Client: An arginine in a target helix touches three of my antibody's light-chain residues at once, and I want to understand the site around it. The target is a DUF6508 domain-containing protein from Nitriliruptor: MSETIAGNTGYLGYTGGWAPVCALIEPLERDEPDAIQRLLREAHRSGLVTSFDWPTWMTGRGRELSGHPEQIAGATLEECRRLLVAHVRRDRFVTGHLRAMIDGGEVPTILRRAAELTGNA

The starting Fv is: VH: QVQLQQPGAELVRPGASVKLSCKASGYTFTDYFMNWFKQRPDQGLEWIGRINPLSGSTHYNQKFKDKAILTVDRSSSTAYMQLSSLTSEDSAVYYCTRQQRGRNFNNSFDYWGQGTSVTVSS VL: DVVMTQTPLSLPVSLGDQASISCRSSQTLDFGFFIKFLHWYLQKPGQSPKLLIYKASNRFSGVPDRFSGSGSGTDFTLKISRVEAEDLGVYFCSQTYVLPYTFGGGTKLEIK

Backbone model:
């Protein structure tokens, strides 16, 4: 899987950077107390959280994916990254947003798709 | 036929503890969060906390952190709430309600128990 | 804590009237145009609450189509197009976006 240069600015490989984040699927689903903090730390450490116009993206392609697990199951790796970042960024404006997105299965579904695409399943 | 069965009433003395039960049937118990609410006639509905029956993980309203303990018995599909150090302020109806965890972000409280009326009298 | 404010507190009606109940939250309850963490319940005397509307505008199973919900952000409305006797009781809005989950104080729908 090639690294994408379009829409990102990091040198860390997105395929190589997903492993620590995907390892958090089970802790997140089990509602472990530190799981969200670990998700934020590993997503930043892995270089997945980069700047882009996520509010606009969420009115288009992001809207087709968010809340639709069957659509997320067919998403590209960059789409998984963007959707995850949109939720990470939203959480800065609404404390508790990530918990809601984990409780409803959105974040675990994103991470499972990313795991499939990167060989971390 | 989702059902959440609660005892109708509990009469207790100040300072005592009570353990309220909520027996679930008609669905997979571990697929839904179980939430508890307090209702007094003059104060509406107050969220006490929730428990994930799969993991046992809990979240509490800070107001009730030292008052309520939520547990489950997965083998009997029963949720429990223990209330301690009871005072007249604890006299209320207490509801259990399941919370949807559906993929479409429907996390509403779709089925409620009938409530247990707790009366704390001297 | 997210504060949920309902108006009016009491809504006297005649049977057949249209009724409208407002719910305002102290912070946004939605993400985008399609995810709204606002729900409506009816509690009849002596009964537990029953879900009417979830995600602002979706009727729960068995709820008559005379009930409709709308709104976004911080402002939400429940409408009953023609009030029937079985609709009487206390209506609550509730948010489930962030903990602690909170309910409005209720609106009592009653006969004039």
């Amino acid at each position: 899987m090639s690294e994408t240069i379009a829409g990102n600015t990091g040198y860390l490989g997105y395929t190589g950077g997903w492993a620590p984040v995907c390892a958090l699927i089970e802790p997140l689903e089990r509602d472990e107390p530190d799981a969200i903090q670990r998700l934020l730390r590993e997503a930043h450490r892995s270089g997945l959280v980069t700047s882009f116009d996520w509010p606009t993206w969420m009115t288009g392609r992001g809207r087709e994916l968010s809340g639709h697990p069957e659509q997320i199951a067919g998403a590209t790796l960059e789409e998984c990254r963007r959707l995850l970042v949109a939720h990470v960024r939203r959480d800065r404006f609404v404390t508790g947003h990530l918990r809601a997105m984990i409780d409803g299965g959105e974040v675990p579904t994103i991470l499972r798709r990313a795991a499939e695409l990167t060989g971390n399943a | 036929q989702v059902q959440l069965q609660q005892p109708g009433a509990e009469l207790v003395r100040p300072g005592a503890s009570v353990k309220l039960s909520c027996k679930a049937s008609g669905y997979t118990f571990t697929d839904y969060f179980m939430n508890w609410f307090k209702q007094r006639p003059d104060q509406g509905l107050e969220w006490i906390g929730r428990i994930n029956p799969l993991s046992g993980s809990t979240h509490y309203n800070q107001k009730f952190k030292d008052k309520a303990i939520l547990t489950v018995d997965r083998s009997s599909s029963t949720a429990y709430m223990q209330l301690s150090s009871l005072t007249s302020e604890d006299s209320a109806v207490y509801y259990c309600t399941r919370q949807q965890r559906g993929r479409n972000f429907n996390n509403s409280f779709d089925y409620w128990g009938q409530g247990t009326s707790v009366t704390v009298s001297s | 804590d997210v504060v949920m404010t309902q108006t009016p507190l009491s809504l006297p009606v005649s049977l057949g009237d249209q009724a409208s109940i407002s719910c305002r939250s102290s912070q946004t309850l939605d993400f985008g145009f399609f995810i709204k963490f606002l729900h409506w319940y009816l509690q009849k005397p002596g009964q537990s609450p029953k879900l009417l509307i979830y995600k602002a505008s979706n009727r729960f199973s068995g709820v008559p189509d005379r009930f409709s919900g709308s709104g976004s952000g911080t402002d939400f409305t429940l409408k009953i197009s023609r009030v029937e006797a079985e609709d009487l009781g206390v209506y609550f809005c509730s948010q489930t976006y962030v903990l602690p989950y909170t309910f409005g104080g209720g609106t009592k729908l009653e006969i004039k």

Consultant: That arginine is R90. Target residues take no prefix, while H: and L: mark the heavy and light chains, each numbered sequentially. Every structure and outcome here comes from computation, with no assay behind it.

Client: Taking the start as the working design, what happens to binding with H:S55D/L:F37Y?

Consultant: It is predicted to get much weaker. In CDR-H2, H:S55 hydrogen-bonds to the R30 backbone. Aspartate loses that bond, and H:S57 loses its bond to the D31 backbone. Position L:37 rests on M101 with either ring, so I suspect the carboxylate placed near acidic D31.

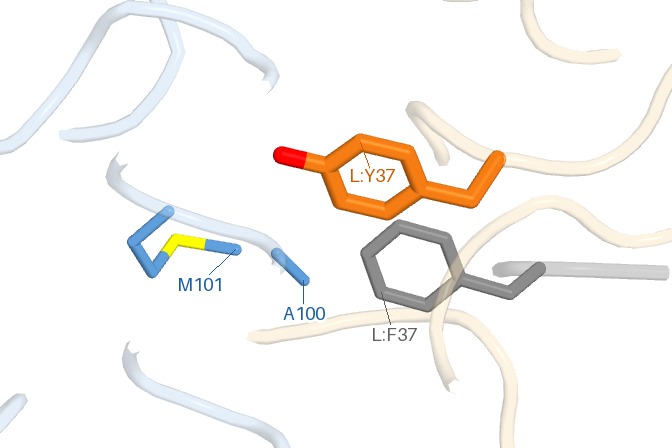
L:F37Y beside target A100 and M101, with the old side chain gray, the new one orange and the target blue. Each close-up shows one of several predicted models, with close polar atoms joined by dashes; a bond that most other predictions lack is treated as absent in the text.

Client: Is H:F33G/H:R103T a favourable change?

Consultant: No, it is predicted to be unfavourable. H:F33 in CDR-H1 lies against D103, and glycine gives up that contact. In CDR-H3, threonine meets P69 just as arginine does. The missing ring is the visible loss, though the removed charge could also matter.

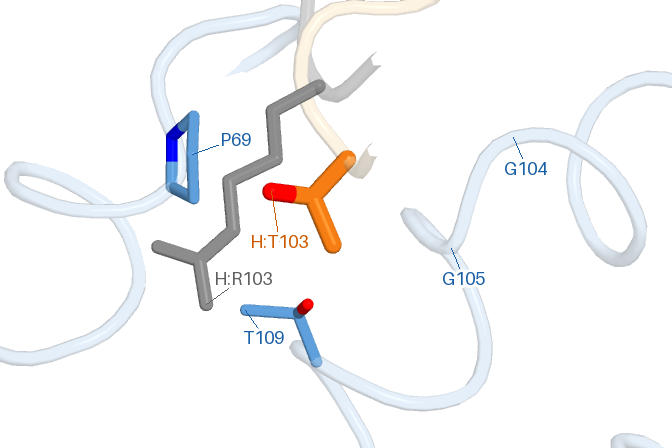
H:R103T with target P69, G104, G105 and T109.

Client: Is the L:F31N/L:Y97A version a better binder than the working design?

Consultant: No, it is modelled as far poorer. L:F31 in CDR-L1 covers M58, H87, R90 and H97, whereas asparagine packs only against H97, with backbone bonds to it and R90. L:Y97 in CDR-L3 lies across V94, H97 and A100 and hydrogen-bonds to R90 and H97; alanine merely grazes the target. Removing both rings probably leaves this patch underfilled.

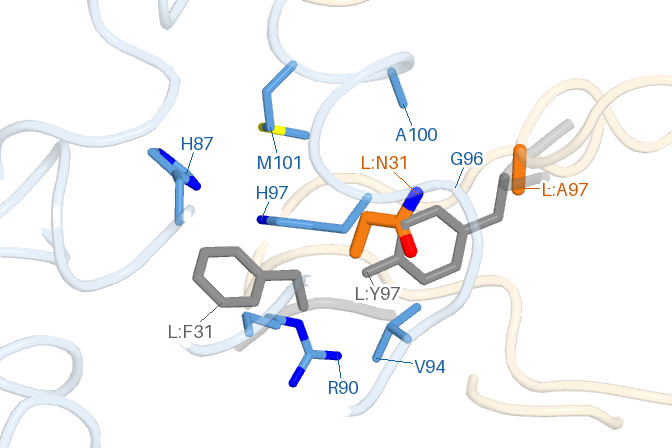
L:F31N/L:Y97A among target H87, R90, V94, G96, H97, A100 and M101.

Client: Does H:S57T/H:N104Y strengthen the hold on the target?

Consultant: No, predicted binding stays roughly where it is. Threonine keeps contact with D31 but drops the serine's hydrogen bonds, which suggests they are dispensable. Position H:104 only skims the target, at G67 before and G104 after.

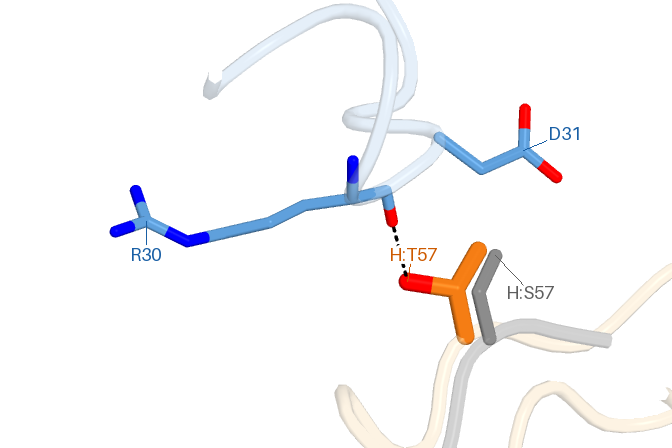
H:S57T with target R30 and D31.

Client: Briefly, how does L:F34G/L:F60Y change binding?

Consultant: It leaves computed binding about as it is. Glycine removes the CDR-L1 ring's contact with R63, apparently at little cost. Position L:60 in CDR-L2 stays off the target either way.

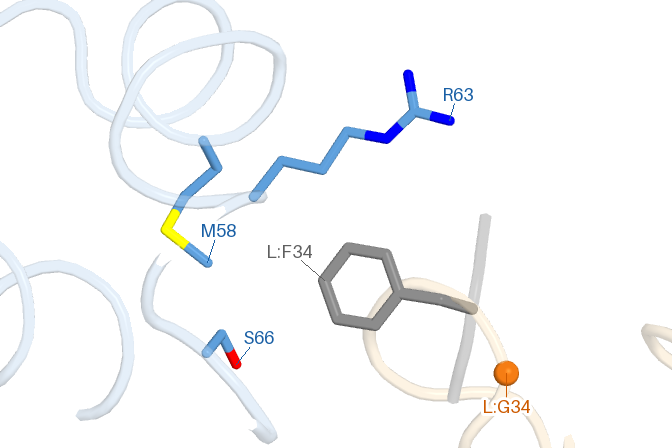
L:F34G with target M58, R63 and S66.

Client: How does H:F33Y/L:F34Y stack up against the working design?

Consultant: Roughly level, by prediction. H:Y33 keeps the packing on D103 and adds a hydrogen bond to it, while L:Y34 exchanges R63 for H68. The extra bond brings no evident gain, perhaps because water serves that carboxylate equally well.

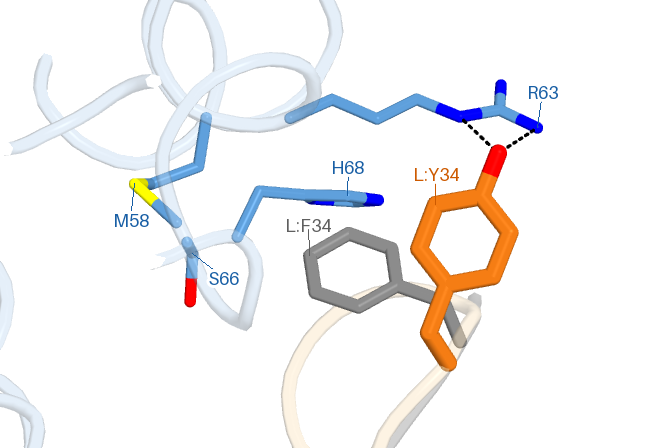
L:F34Y with target M58, R63, S66 and H68.

Client: What happens if we go with L:F34M/L:L99A?

Consultant: Predicted binding hardly moves. Methionine leaves R63, and L:99 in CDR-L3 has no lasting contact before or after. The backbone bond from L:D30 to R90 also disappears without an apparent penalty.

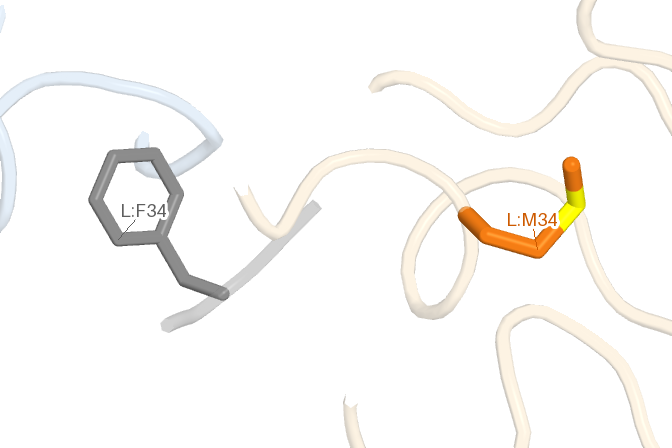
L:F34M, with the old binder laid onto the new pose and no target residue near enough to draw.

Client: Would you call L:F34Y/L:Y97R favourable?

Consultant: No, strongly unfavourable in the prediction. The complex cannot be placed reliably, so I cannot describe new contacts. Since L:F34Y is tolerated in an earlier trial, suspicion falls on L:Y97R, which replaces the ring on V94, H97 and A100 with a positive charge near R90.

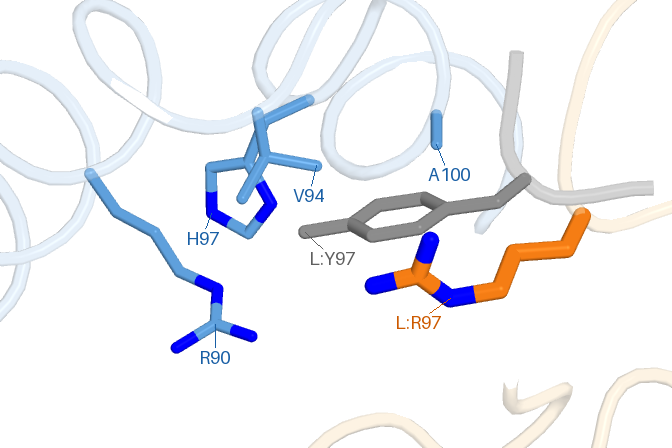
L:Y97R with target R90, V94, H97 and A100.

Client: Does L:F34L/L:Y101H make a better binder?

Consultant: No, the two are predicted to be on par. Leucine meets H68 instead of R63, and histidine at L:101 gives up only a glancing contact with D103. In this design, L:34 seems indifferent to what it carries.

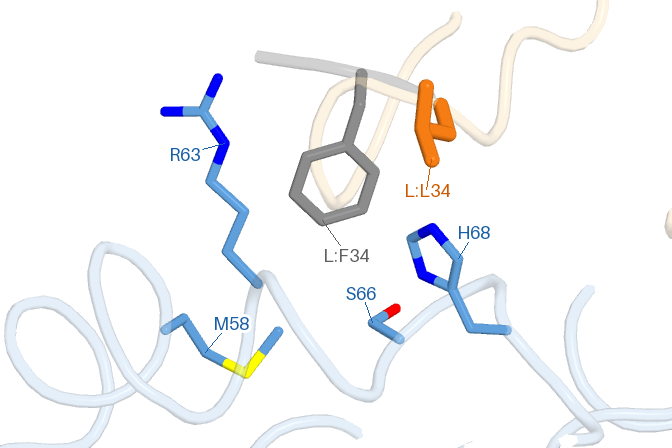
L:F34L with target M58, R63, S66 and H68.

Client: Does L:F31D/L:G32N tighten the hold?

Consultant: Yes, it strengthens predicted binding and becomes the working design. L:D31 trades the ring's broad packing for a salt bridge with R90, and L:N32 brushes R63 where glycine has no contact. The loop also rearranges: L:F34 now covers M58, H87, R90, H97 and M101, taking over the vacated patch. H:F105 adds H68, P69 and I72. The gain plausibly comes from pairing a charge while keeping that patch covered, but neither mutation is tested alone.

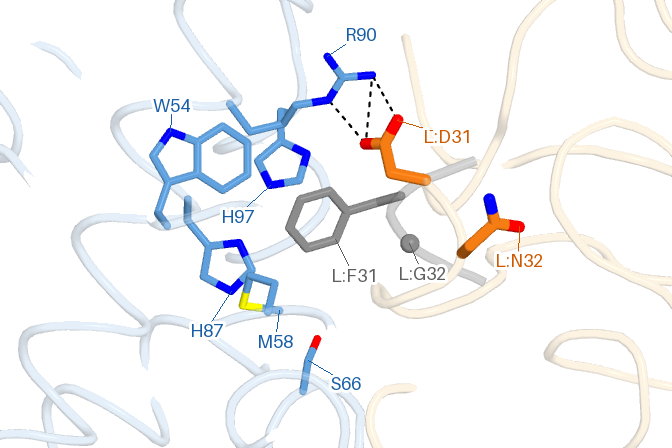
L:F31D/L:G32N with target W54, M58, S66, H87, R90 and H97.

Client: What does H:G102Q/L:F34H do?

Consultant: It sharply erodes predicted binding, and no trustworthy pose emerges. L:F34 now occupies a partly hydrophobic patch that polar histidine may suit poorly. Equally, H:G102 lies close to D103, G104 and G105, where glutamine may not fit.

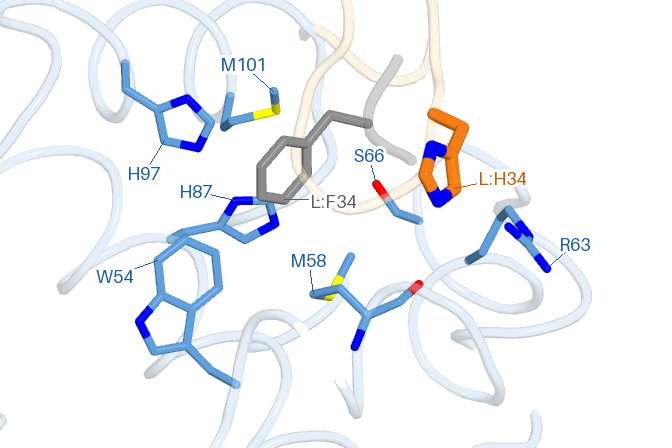
L:F34H laid onto the earlier design's pose, with target W54, M58, R63, S66, H87, H97 and M101.

Client: Where does H:N52D/L:T28Q stand against the working design?

Consultant: Far behind, as modelled. H:N52 in CDR-H2 hydrogen-bonds to the R30 backbone; aspartate loses that and hovers by E29, R30 and D31. Repulsion from the two acids is a reasonable guess. L:Q28 loses only a faint touch on R90, though L:F34 also slips off H87 and R90.

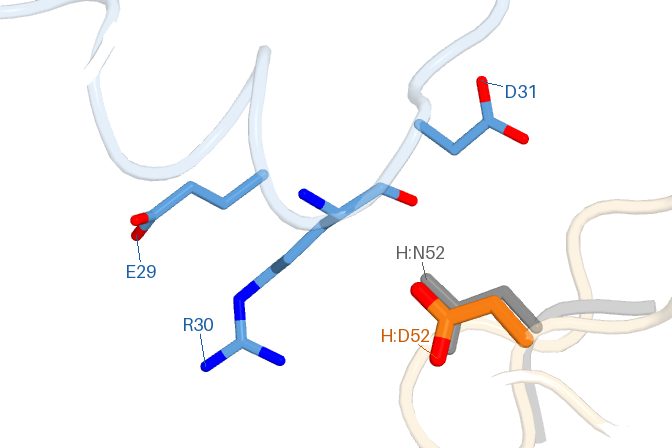
H:N52D with target E29, R30 and D31.

Client: What happens to binding with L:D31Q/L:I35G?

Consultant: It is expected to get much weaker. Glutamine reduces the R90 salt bridge to a neutral hydrogen bond. Glycine removes L:I35's packing against G67 and E106, and H:F105 lets go of H68, P69 and I72. Either mutation could be responsible.

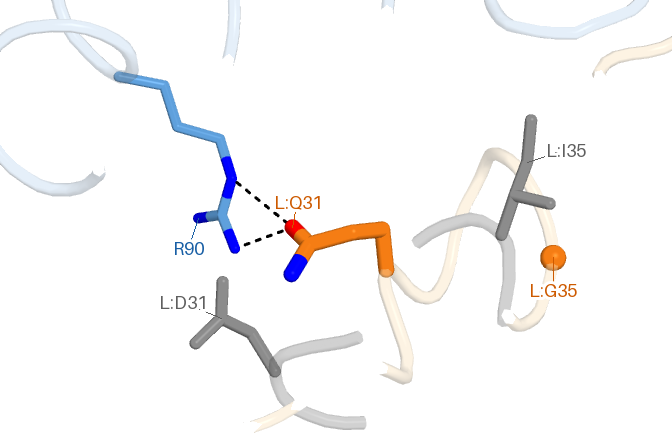
L:D31Q/L:I35G with target R90, the old binder laid onto the new pose.

Client: Is H:S57H/H:F105Y favourable for binding?

Consultant: No, it is predicted to be very unfavourable. Histidine exchanges the D31 hydrogen bonds for packing along D31, E32 and P33. At H:105 in CDR-H3, tyrosine bonds to E106 but abandons H68, P69, I72, G105 and T109. The hydroxyl may draw the ring out of a largely nonpolar seat.

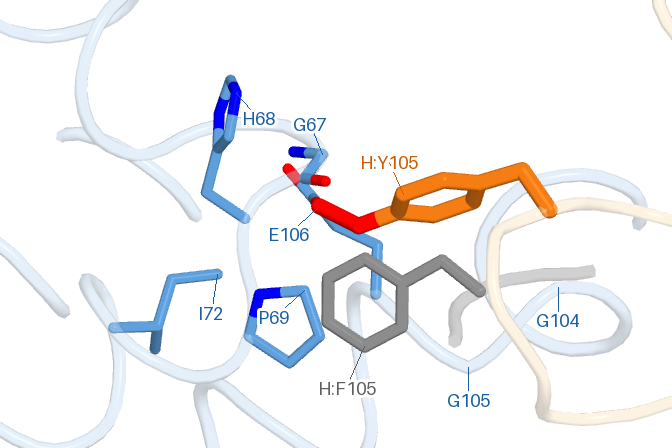
H:F105Y with target G67, H68, P69, I72, G104, G105 and E106.

Client: Is H:N52L/L:L99N a better binder than the working design?

Consultant: Yes, it is the better binder in the prediction, and we carry it forward. Leucine replaces the bond to R30's backbone with packing against that residue, while L:99 stays off the target. Losing that bond is therefore tolerable, which points to charge as the trouble with aspartate here. Leucine is the likelier contributor, though an indirect effect of L:N99 remains possible.

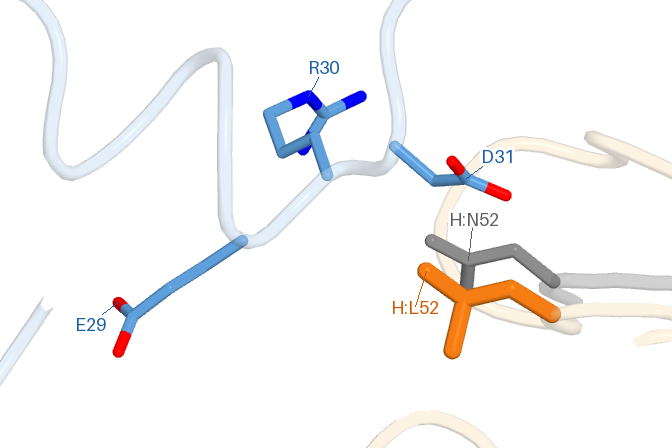
H:N52L with target E29, R30 and D31.

Client: Does H:R50Y/H:F105Y strengthen the hold?

Consultant: No, modelled binding gets far weaker. H:R50 in CDR-H2 forms salt bridges with D31 and D103 despite lying near R99, and tyrosine forfeits both. H:Y105 again bonds to E106 and leaves P69 and I72. That repeated shift casts doubt on the tyrosine, but it never appears as a lone mutation.

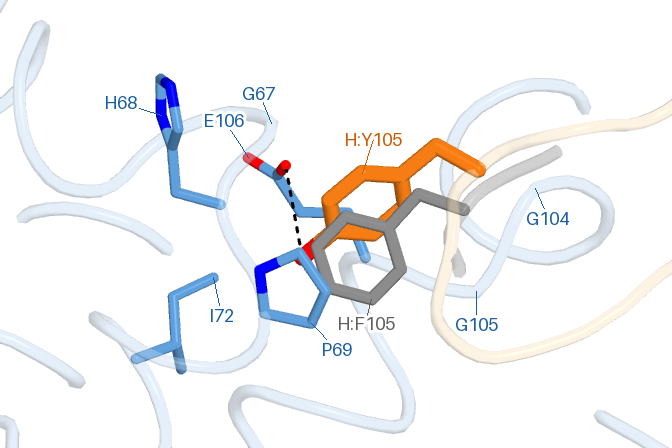
H:F105Y with target G67, H68, P69, I72, G104, G105 and E106.

Client: Which design comes out best overall?

Consultant: The one carrying H:N52L/L:F31D/L:G32N/L:L99N. It is predicted to bind far better than the start, with a confidently modelled interface: VH: QVQLQQPGAELVRPGASVKLSCKASGYTFTDYFMNWFKQRPDQGLEWIGRILPLSGSTHYNQKFKDKAILTVDRSSSTAYMQLSSLTSEDSAVYYCTRQQRGRNFNNSFDYWGQGTSVTVSS VL: DVVMTQTPLSLPVSLGDQASISCRSSQTLDDNFFIKFLHWYLQKPGQSPKLLIYKASNRFSGVPDRFSGSGSGTDFTLKISRVEAEDLGVYFCSQTYVNPYTFGGGTKLEIK

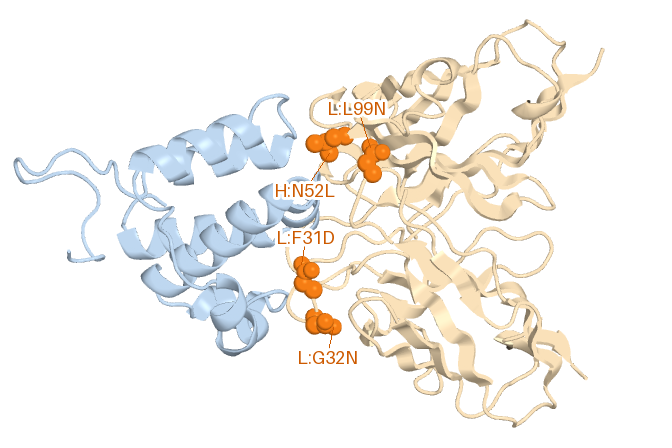
The whole final complex, with the target pale blue, the binder pale orange and side chains that differ from the start as orange spheres.

Client: So what does this target want from a binder?

Consultant: The predictions favor an acid at L:31 facing R90, with aromatic cover alongside: phenylalanine at L:34 over M58, H87 and M101, and tyrosine at L:97 over V94, H97 and A100. They favor phenylalanine at H:105 against P69 and I72, with isoleucine at L:35 nearby. On the acidic side, they favor arginine at H:50 between D31 and D103, a ring at H:33, and uncharged residues against R30, namely leucine at H:52 and serine at H:55.

They disfavor acids at H:52 or H:55, alanine or arginine at L:97, and tyrosine at H:105. Position L:34 looks permissive only until the loop rearranges. Because every trial pairs two mutations, each single-position preference remains an inference.